Side-chain replacements in a nanobody against a peptidyl-prolyl cis-trans isomerase

The starting design is a 118-residue nanobody (VHH), and the prediction gives it no reliable position on its target. That target is a peptidyl-prolyl cis-trans isomerase, or possibly one domain of it. All structures and binding outcomes here are computed, and none comes from an experiment.

Target sequence: MPRVLLKTTKGDLVVELYENEAPQTVGNFVHLVETGFYNGLSFHRVLPGFMAQAGCPRGDGGGGPGYDIYCECYASQHRNHFRGTLSMAHAGRDTGGSQFFLTFRRTPHLDGRHTVFGRVVEGLDVLARLQRIDPSAPGRKPEPDRITEAKVLRKRDHEYRPVKVQ

Starting design: QVQLQESGGGLVQAGGSLRLSCAGSGRTSGITLMAWFRQAPGKEREFVSSIAIASGSTVYRDSVKGRFTIARDNAANAVYLQMNSLKPEDTAVYYCAARRLESVGFYWGQGTQVTVSS

Folding the sequences together gives this model.
Amino acid sequence: MPRVLLKTTKGDLVVELYENEAPQTVGNFVHLVETGFYNGLSFHRVLPGFMAQAGCPRGDGGGGPGYDIYCECYASQHRNHFRGTLSMAHAGRDTGGSQFFLTFRRTPHLDGRHTVFGRVVEGLDVLARLQRIDPSAPGRKPEPDRITEAKVLRKRDHEYRPVKVQ
Amino acid sequence: QVQLQESGGGLVQAGGSLRLSCAGSGRTSGITLMAWFRQAPGKEREFVSSIAIASGSTVYRDSVKGRFTIARDNAANAVYLQMNSLKPEDTAVYYCAARRLESVGFYWGQGTQVTVSS
């Protein structure tokens, strides 16, 4: 369905979005892409054998778009995490905002706990080359990779907007 | 599950000091990062400071650097935030947060109010 290009400091990624399974999460993500929210944001947490996390405007994991969205992972029809899965980061139920992650492999412990809303369809090799950064590990941290630009390649003919938690 | 309880908030005059504490309980093994966030009325929650559990490495928001110090009690899975030279703009509810290695997000405490009067 919808497709988004993420241009990064390691090359381009294209994600396809599961609008039918996660309509509110996709609506928010497309909205943030179209407003330029992701431009310049870092992959601030990239853990070997796990996932790459981005979308924090502060670059430290504590930031978001100024609102929360509902999780869409509790219905029986939720999608699971496989290699190259696009999923919503959060700090608990219904606290997602702008932060997302891309998995390096299957992560069954996240199934039903994070909204899977897309997958990488081009650039798995780019994803694999993202600079590893563990904020909790000892030592100096390397310069993170960044999203230099995010843009919608394809979407359906309707409005994409967040549904905000009150 | 990780449960976090903050304490030490209160009312203090500008230029004063407070020490916040956060005690963790429950599934505290595997916590790799503990942090403080704050939220003023009408504003989004913002990062204040963090400490990596294994290394002791710390990060500070620029506006608090040199005034706030985060420290950890290794035995207790507890962290402290020493807040010196407090300013009215530091007024907020302060939240303790913890992240496990296998988690994407944080576990949060209930918050403690800090009010700095001029």

Residues are numbered sequentially along each chain, without an antibody numbering scheme. Each step makes one replacement in the best design so far and is judged against that design.

Step 1. Should the binder carry S57T, its predicted affinity for the target holds about steady. Position 57 lies in CDR2, the second of the nanobody's variable loops. Threonine keeps the serine hydroxyl and adds a methyl group, a modest gain in bulk. Neither version settles on the target, so there are no trustworthy contacts to compare. The starting design remains the best so far.

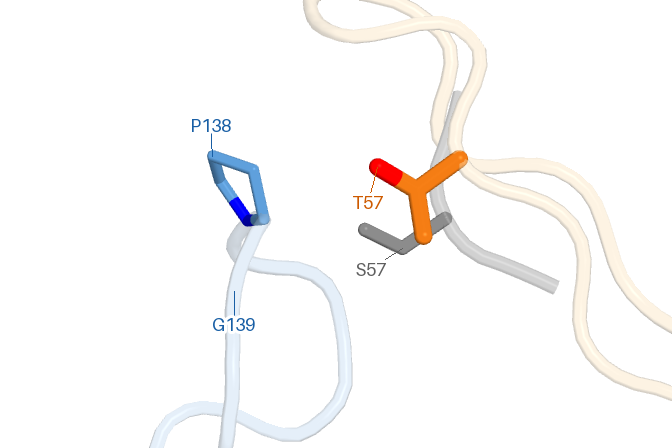
Close-up of S57T with target P138 and G139, showing the old side chain in gray, the new one in orange and the target's residues in blue. Here and below, any dashes link polar atoms that lie close in one sampled model; the text follows the consensus of the predictions, so the two can differ.

Step 2. In the S55V variant, the modelled interaction with the target is essentially unchanged. This replacement, also in CDR2, exchanges a small polar side chain for a branched hydrophobic one. Valine could help if it had a nonpolar surface to cover, but the binder's placement is as uncertain as before. S55 stays.

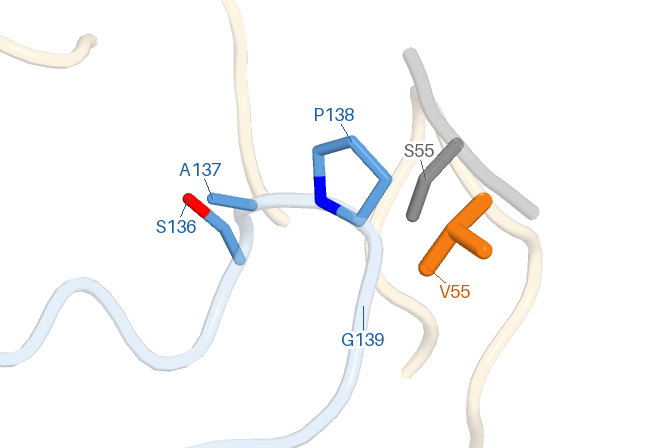
Close-up of S55V with target S136, A137, P138 and G139.

Step 3. The S57P variant is expected to keep roughly the affinity of the best design so far. Proline removes the hydroxyl and the backbone NH at this CDR2 position and restricts the loop's motion. Like threonine, it leaves the binder without a defined position, so the tie says little about what residue 57 would need in a formed interface. S57 stays.

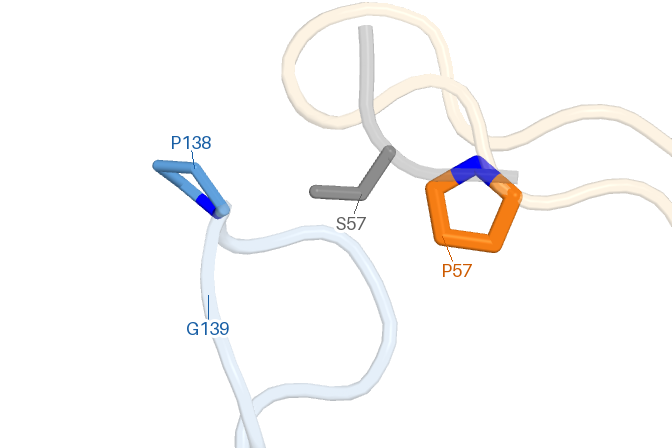
Close-up of S57P with target P138 and G139.

Step 4. The S103D variant is predicted to bind more strongly. With aspartate at this CDR3 position, the binder takes up a well-defined position on the target. The D103 side chain forms a salt bridge with target R113, and its backbone makes a hydrogen bond to target R45. Serine can donate and accept hydrogen bonds but has no charge to offer an arginine, so the new charge pair plausibly anchors the loop. S103D is carried forward.

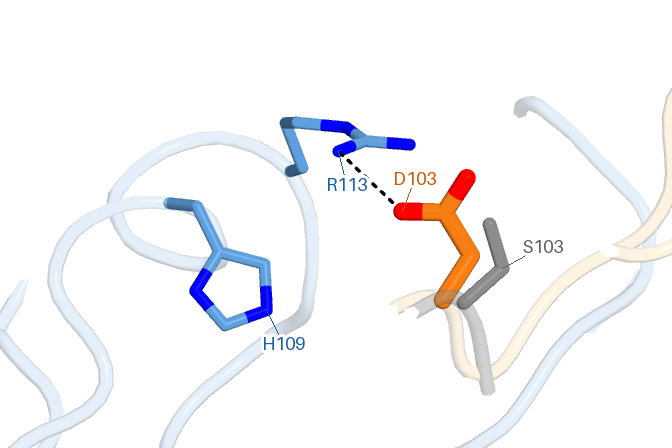
Close-up of S103D with target H109 and R113.

Step 5. Taken on its own, A52T appears neutral for predicted binding. A52, in CDR2, rests against S136 in a target loop, and threonine does the same. The added hydroxyl finds no hydrogen bond across the interface, and the added bulk reaches no new partner. The site seems to have room for a larger residue without rewarding it. A52 stays.

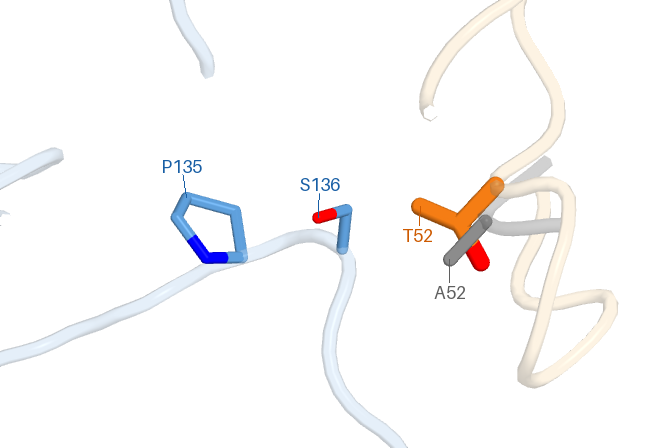
Close-up of A52T with target P135 and S136.

Step 6. Versus the best design so far, G105L is predicted to bind far worse. G105, in CDR3, only grazes target H90 and H114, yet with leucine there the binder can no longer be placed reliably. Glycine fits into tight spaces and allows backbone angles that other residues resist. Leucine may crowd the target or distort the loop just beyond the D103 anchor. G105 is retained.

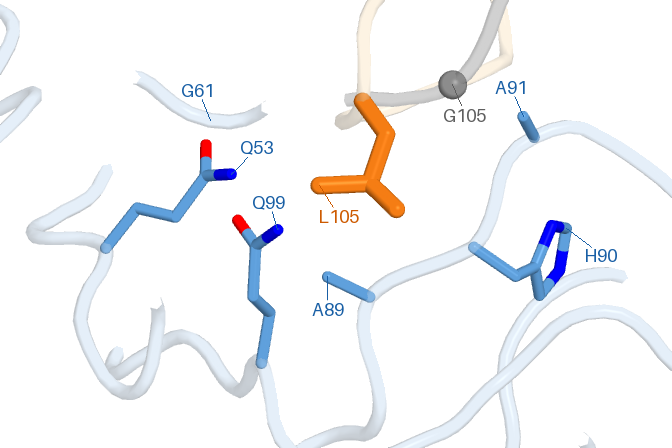
Close-up of G105L with target Q53, G61, A89, H90, A91 and Q99.

Step 7. Should the binder carry F106L, its predicted affinity falls. The ring of F106, in CDR3, lies against A91 in a target loop. Leucine is still hydrophobic, but it is smaller and lacks a flat face, and the variant has no settled binding position. Hydrophobicity alone seems insufficient here, which points to the size or shape of the ring. F106 is retained.

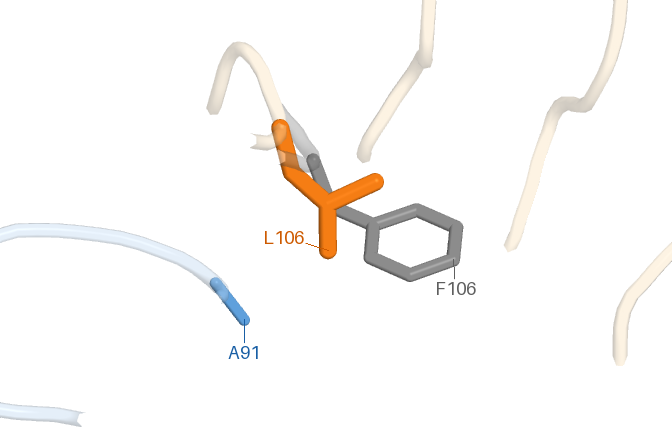
Close-up of F106L with target A91.

Step 8. In the R99K variant, the modelled interaction with the target is weakened. Binder R99, in CDR3, leans on target R45, an arrangement that provides packing but brings positive charges close together. With lysine the placement becomes uncertain. One reading is that lysine keeps the repulsion while giving up the flat guanidinium group that lets arginines lie against each other. R99K is set aside.

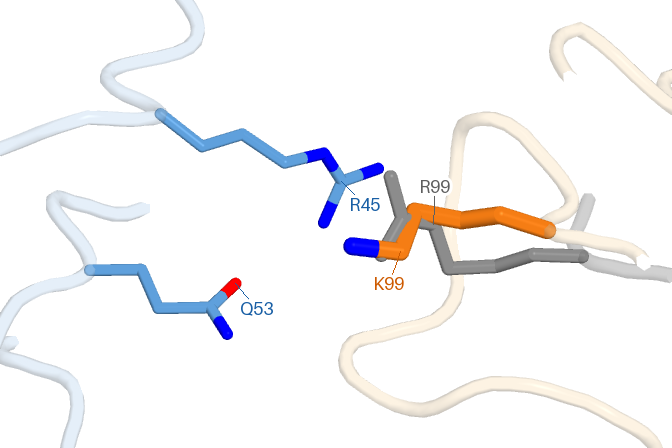
Close-up of R99K with target R45 and Q53.

Step 9. The E102D variant is expected to keep about the same affinity. E102, in CDR3, hydrogen-bonds through its backbone to H109, which sits in a target helix. Aspartate preserves that bond and the negative charge, and it also nestles against H109. A backbone bond need not depend on side-chain length, which may explain the tolerance, and the extra packing brings no clear gain. E102 stays.

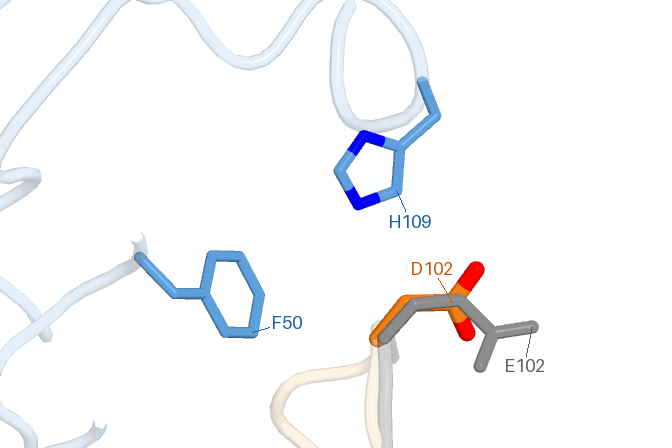
Close-up of E102D with target F50 and H109.

Step 10. The A52I variant is predicted to bind about as strongly as the best design so far. Isoleucine is much larger and more hydrophobic than alanine, yet it still meets only target S136. With threonine giving the same result, this CDR2 position looks permissive, perhaps because a small polar residue on a target loop offers little nonpolar surface to bury. A52 stays.

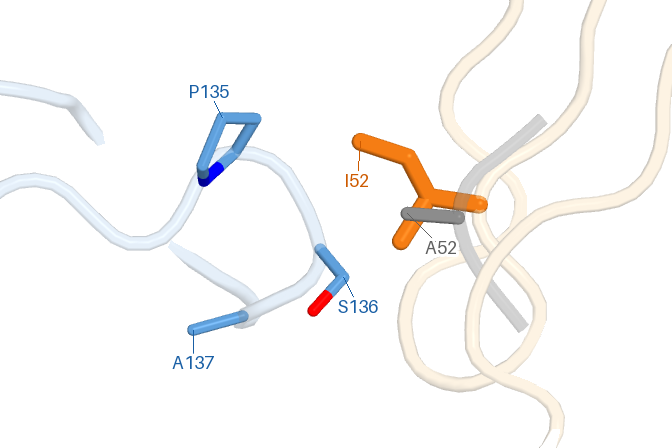
Close-up of A52I with target P135, S136 and A137.

Step 11. Taken on its own, V104S appears to disfavor binding strongly in the prediction. V104, in CDR3, sits among target F50, A89, F101 and H114, a largely hydrophobic pocket lined with rings. Serine is smaller and polar, and with it the binder loses its defined position. The likely cost is an underfilled pocket, together with a hydroxyl that is poorly suited to those surroundings. V104 is retained.

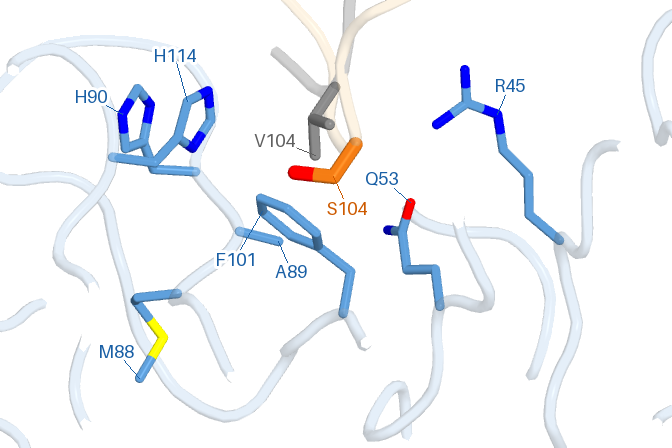
Close-up of V104S with target R45, Q53, M88, A89, H90, F101 and H114.

Step 12. Versus the best design so far, F106G is predicted to bind worse. Glycine removes the whole side chain that lay against target A91 and makes CDR3 more flexible. No dependable placement emerges. Since leucine also falls short, the simplest inference is that the phenyl ring itself matters, whether for touching the target or for supporting the loop. F106 is retained.

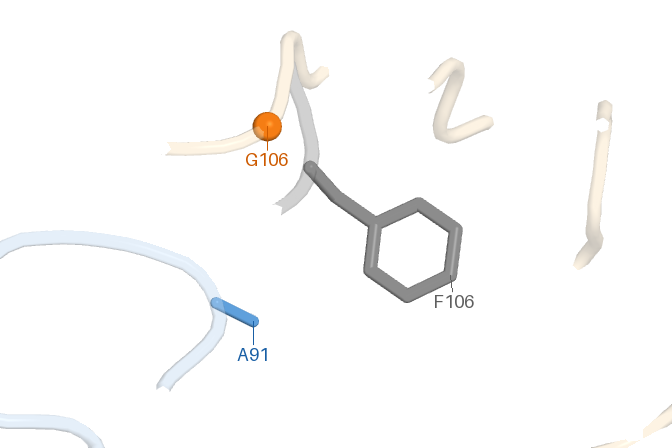
Close-up of F106G with target A91, with the variant laid onto the earlier design's pose.

Step 13. Should the binder carry R99T, its predicted affinity rises. The short, neutral threonine makes only glancing contact with target R45, and the like-charge pairing is gone. Set beside the lysine result, this suggests that shedding the positive charge is worth more than the arginine's packing.

The binder also shifts on the target and brings more of its framework into play. Binder F37 now rests on target D60 and G62, and binder E44 forms a salt bridge with target R58. In exchange, binder V104 loses its packing with target H114, and binder W108 loses a hydrogen bond to the backbone of target A91. The gain may owe as much to this repositioning as to the local change. R99T is carried forward alongside S103D.

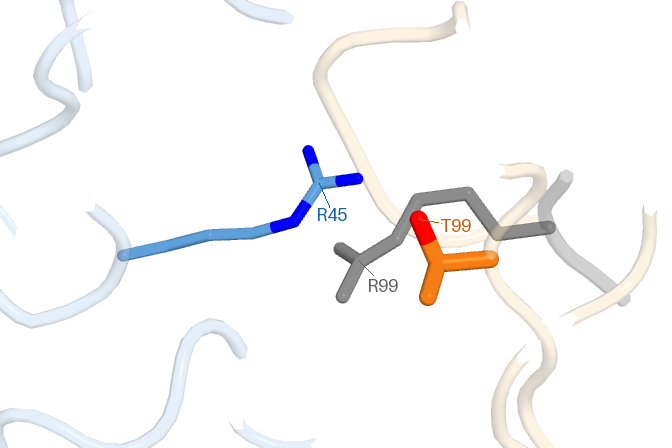
Close-up of R99T with target R45.

Step 14. In the D103V variant, the modelled interaction is greatly weakened. In the shifted complex, binder D103 still has its salt bridge with target R113 and its backbone hydrogen bond to target R45. Valine cannot pair with a charge, and the binder's position becomes undefined, as it was with serine. Both uncharged residues fare worse than aspartate, which supports the salt bridge as an anchor. D103 is retained.

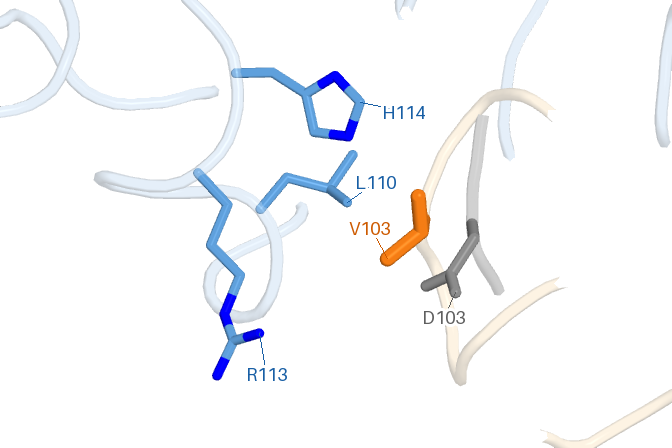
Close-up of D103V with target L110, R113 and H114.

Step 15. The F106L variant, now made in the design carrying S103D and R99T, is expected to lose a great deal of affinity. Since the shift, binder F106 lies against target G61 instead of A91. A glycine leaves its backbone exposed, which suits a flat ring, and branched leucine probably covers that surface less well. The placement again becomes unreliable, so the preference for phenylalanine holds in both arrangements. F106 is retained.

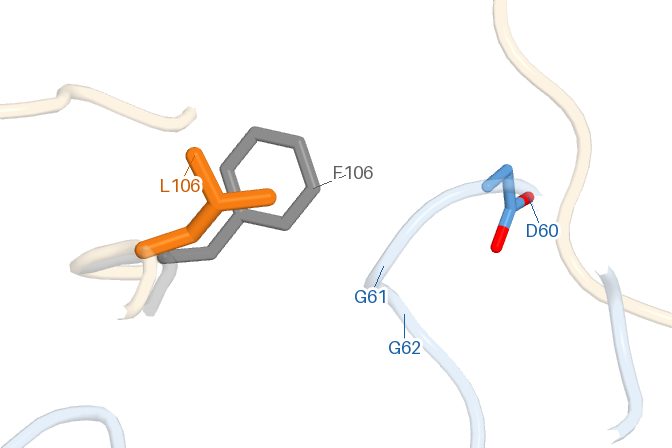
Close-up of F106L with target D60, G61 and G62.

Step 16. The G105H variant is predicted to bind much less strongly. Binder G105 now brushes target Q53 and H90. Histidine brings a polar ring that could in principle form hydrogen bonds with either, but the variant finds no stable position. With hydrophobic leucine and polar histidine both costly, the difficulty seems to lie in size or backbone geometry more than polarity. G105 is retained.

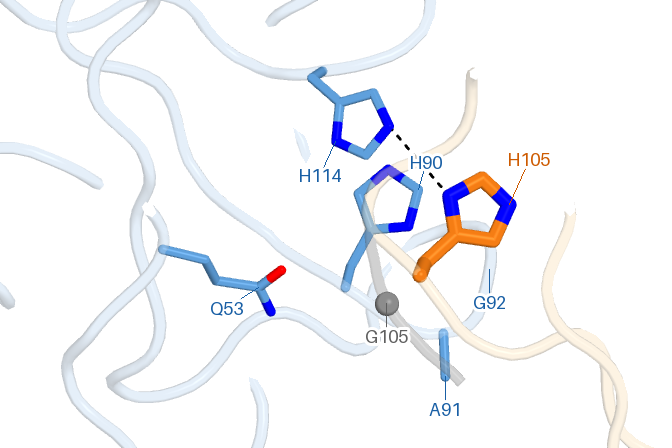
Close-up of G105H with target Q53, H90, A91, G92 and H114.

Step 17. Taken on its own, G105Y appears to disfavor predicted binding sharply. Tyrosine puts a still larger ring where glycine lightly meets target Q53 and H90, and the binder again cannot be placed with confidence. A residue with hardly any contact can evidently be important, probably because it lets its neighbors, here binder V104 and F106, reach their sites. G105 is retained.

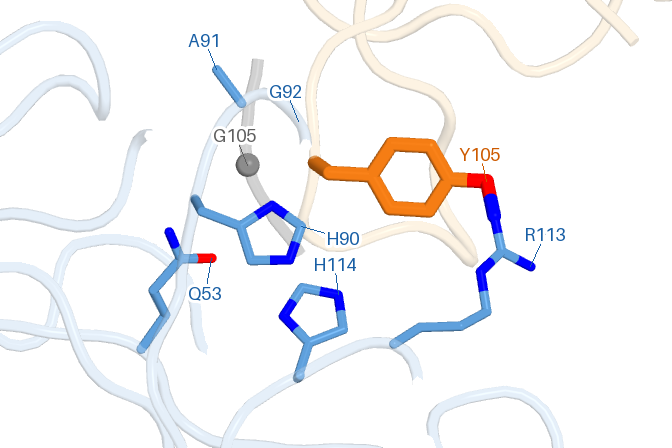
Close-up of G105Y with target Q53, H90, A91, G92, R113 and H114.

Step 18. Versus the best design so far, L101R is predicted to bind far better. This CDR3 position hydrogen-bonds through its backbone to target R45 with either leucine or arginine. The only other change in contacts is that binder E102 stops packing against target H109. The contacts do not explain so large a gain. Arginine may be better suited to solvent exposure or may act through longer-range electrostatics, but both ideas are conjecture. L101R is carried forward.

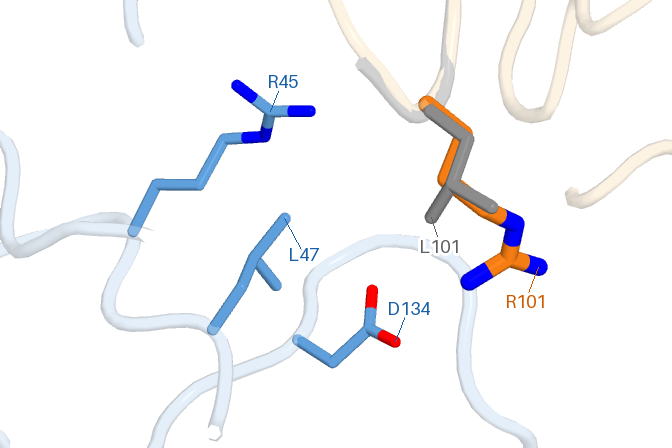
Close-up of L101R with target R45, L47 and D134.

The best design overall carries R99T, L101R and S103D, all in CDR3. It is predicted to bind far better than the starting design, and its interface is modelled with confidence.

Final design: QVQLQESGGGLVQAGGSLRLSCAGSGRTSGITLMAWFRQAPGKEREFVSSIAIASGSTVYRDSVKGRFTIARDNAANAVYLQMNSLKPEDTAVYYCAATRREDVGFYWGQGTQVTVSS

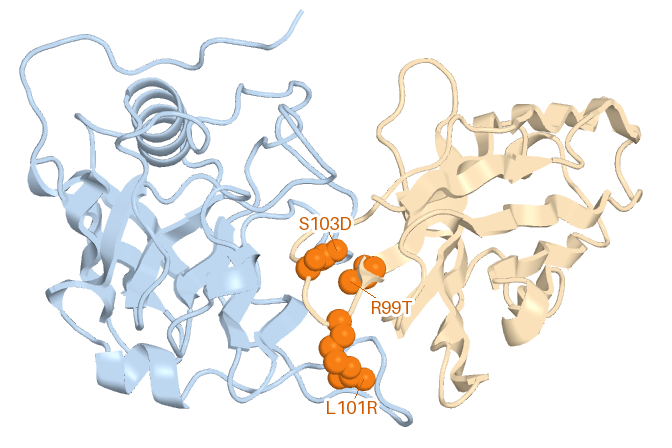
The whole final complex, with the target in pale blue, the binder in pale orange and the side chains that differ from the start as orange spheres.

For this target, the predictions favor an interface centered on CDR3. They favor a hydrophobic residue at binder position 104, where valine finally sits among target F50, M51, Q53, A89 and F101 and shares a backbone-to-backbone hydrogen bond with target H90. Beside it they favor aspartate at 103 to pair with target R113, glycine at 105, and phenylalanine at 106 to cover target G61. The backbone of binder R100, R101 and D103 engages target R45, so the shape of the loop probably matters too. Binder E102 hydrogen-bonds to target H109, and aspartate does about as well in the design where it is tried.

The preference for charge depends on position. Neutral threonine is favored at binder position 99, next to target R45, while arginine is strongly favored over leucine at 101 for reasons that remain unclear.

Around this core, the binder's framework meets a target loop: F37, F47 and W108 cover the stretch from target D60 to G62, while binder E44 and the backbone of binder R45 engage target R58. Binder L33, A52, S55 and S57 rest along target P135 to P138. Larger residues at 52 bring no predicted gain, and 55 and 57 are varied only before the binder has a defined position, so their needs remain open.

The predictions argue against an uncharged residue at binder position 103, a small polar one at 104, a bulky one at 105, loss of the ring at 106, and a positive charge at 99.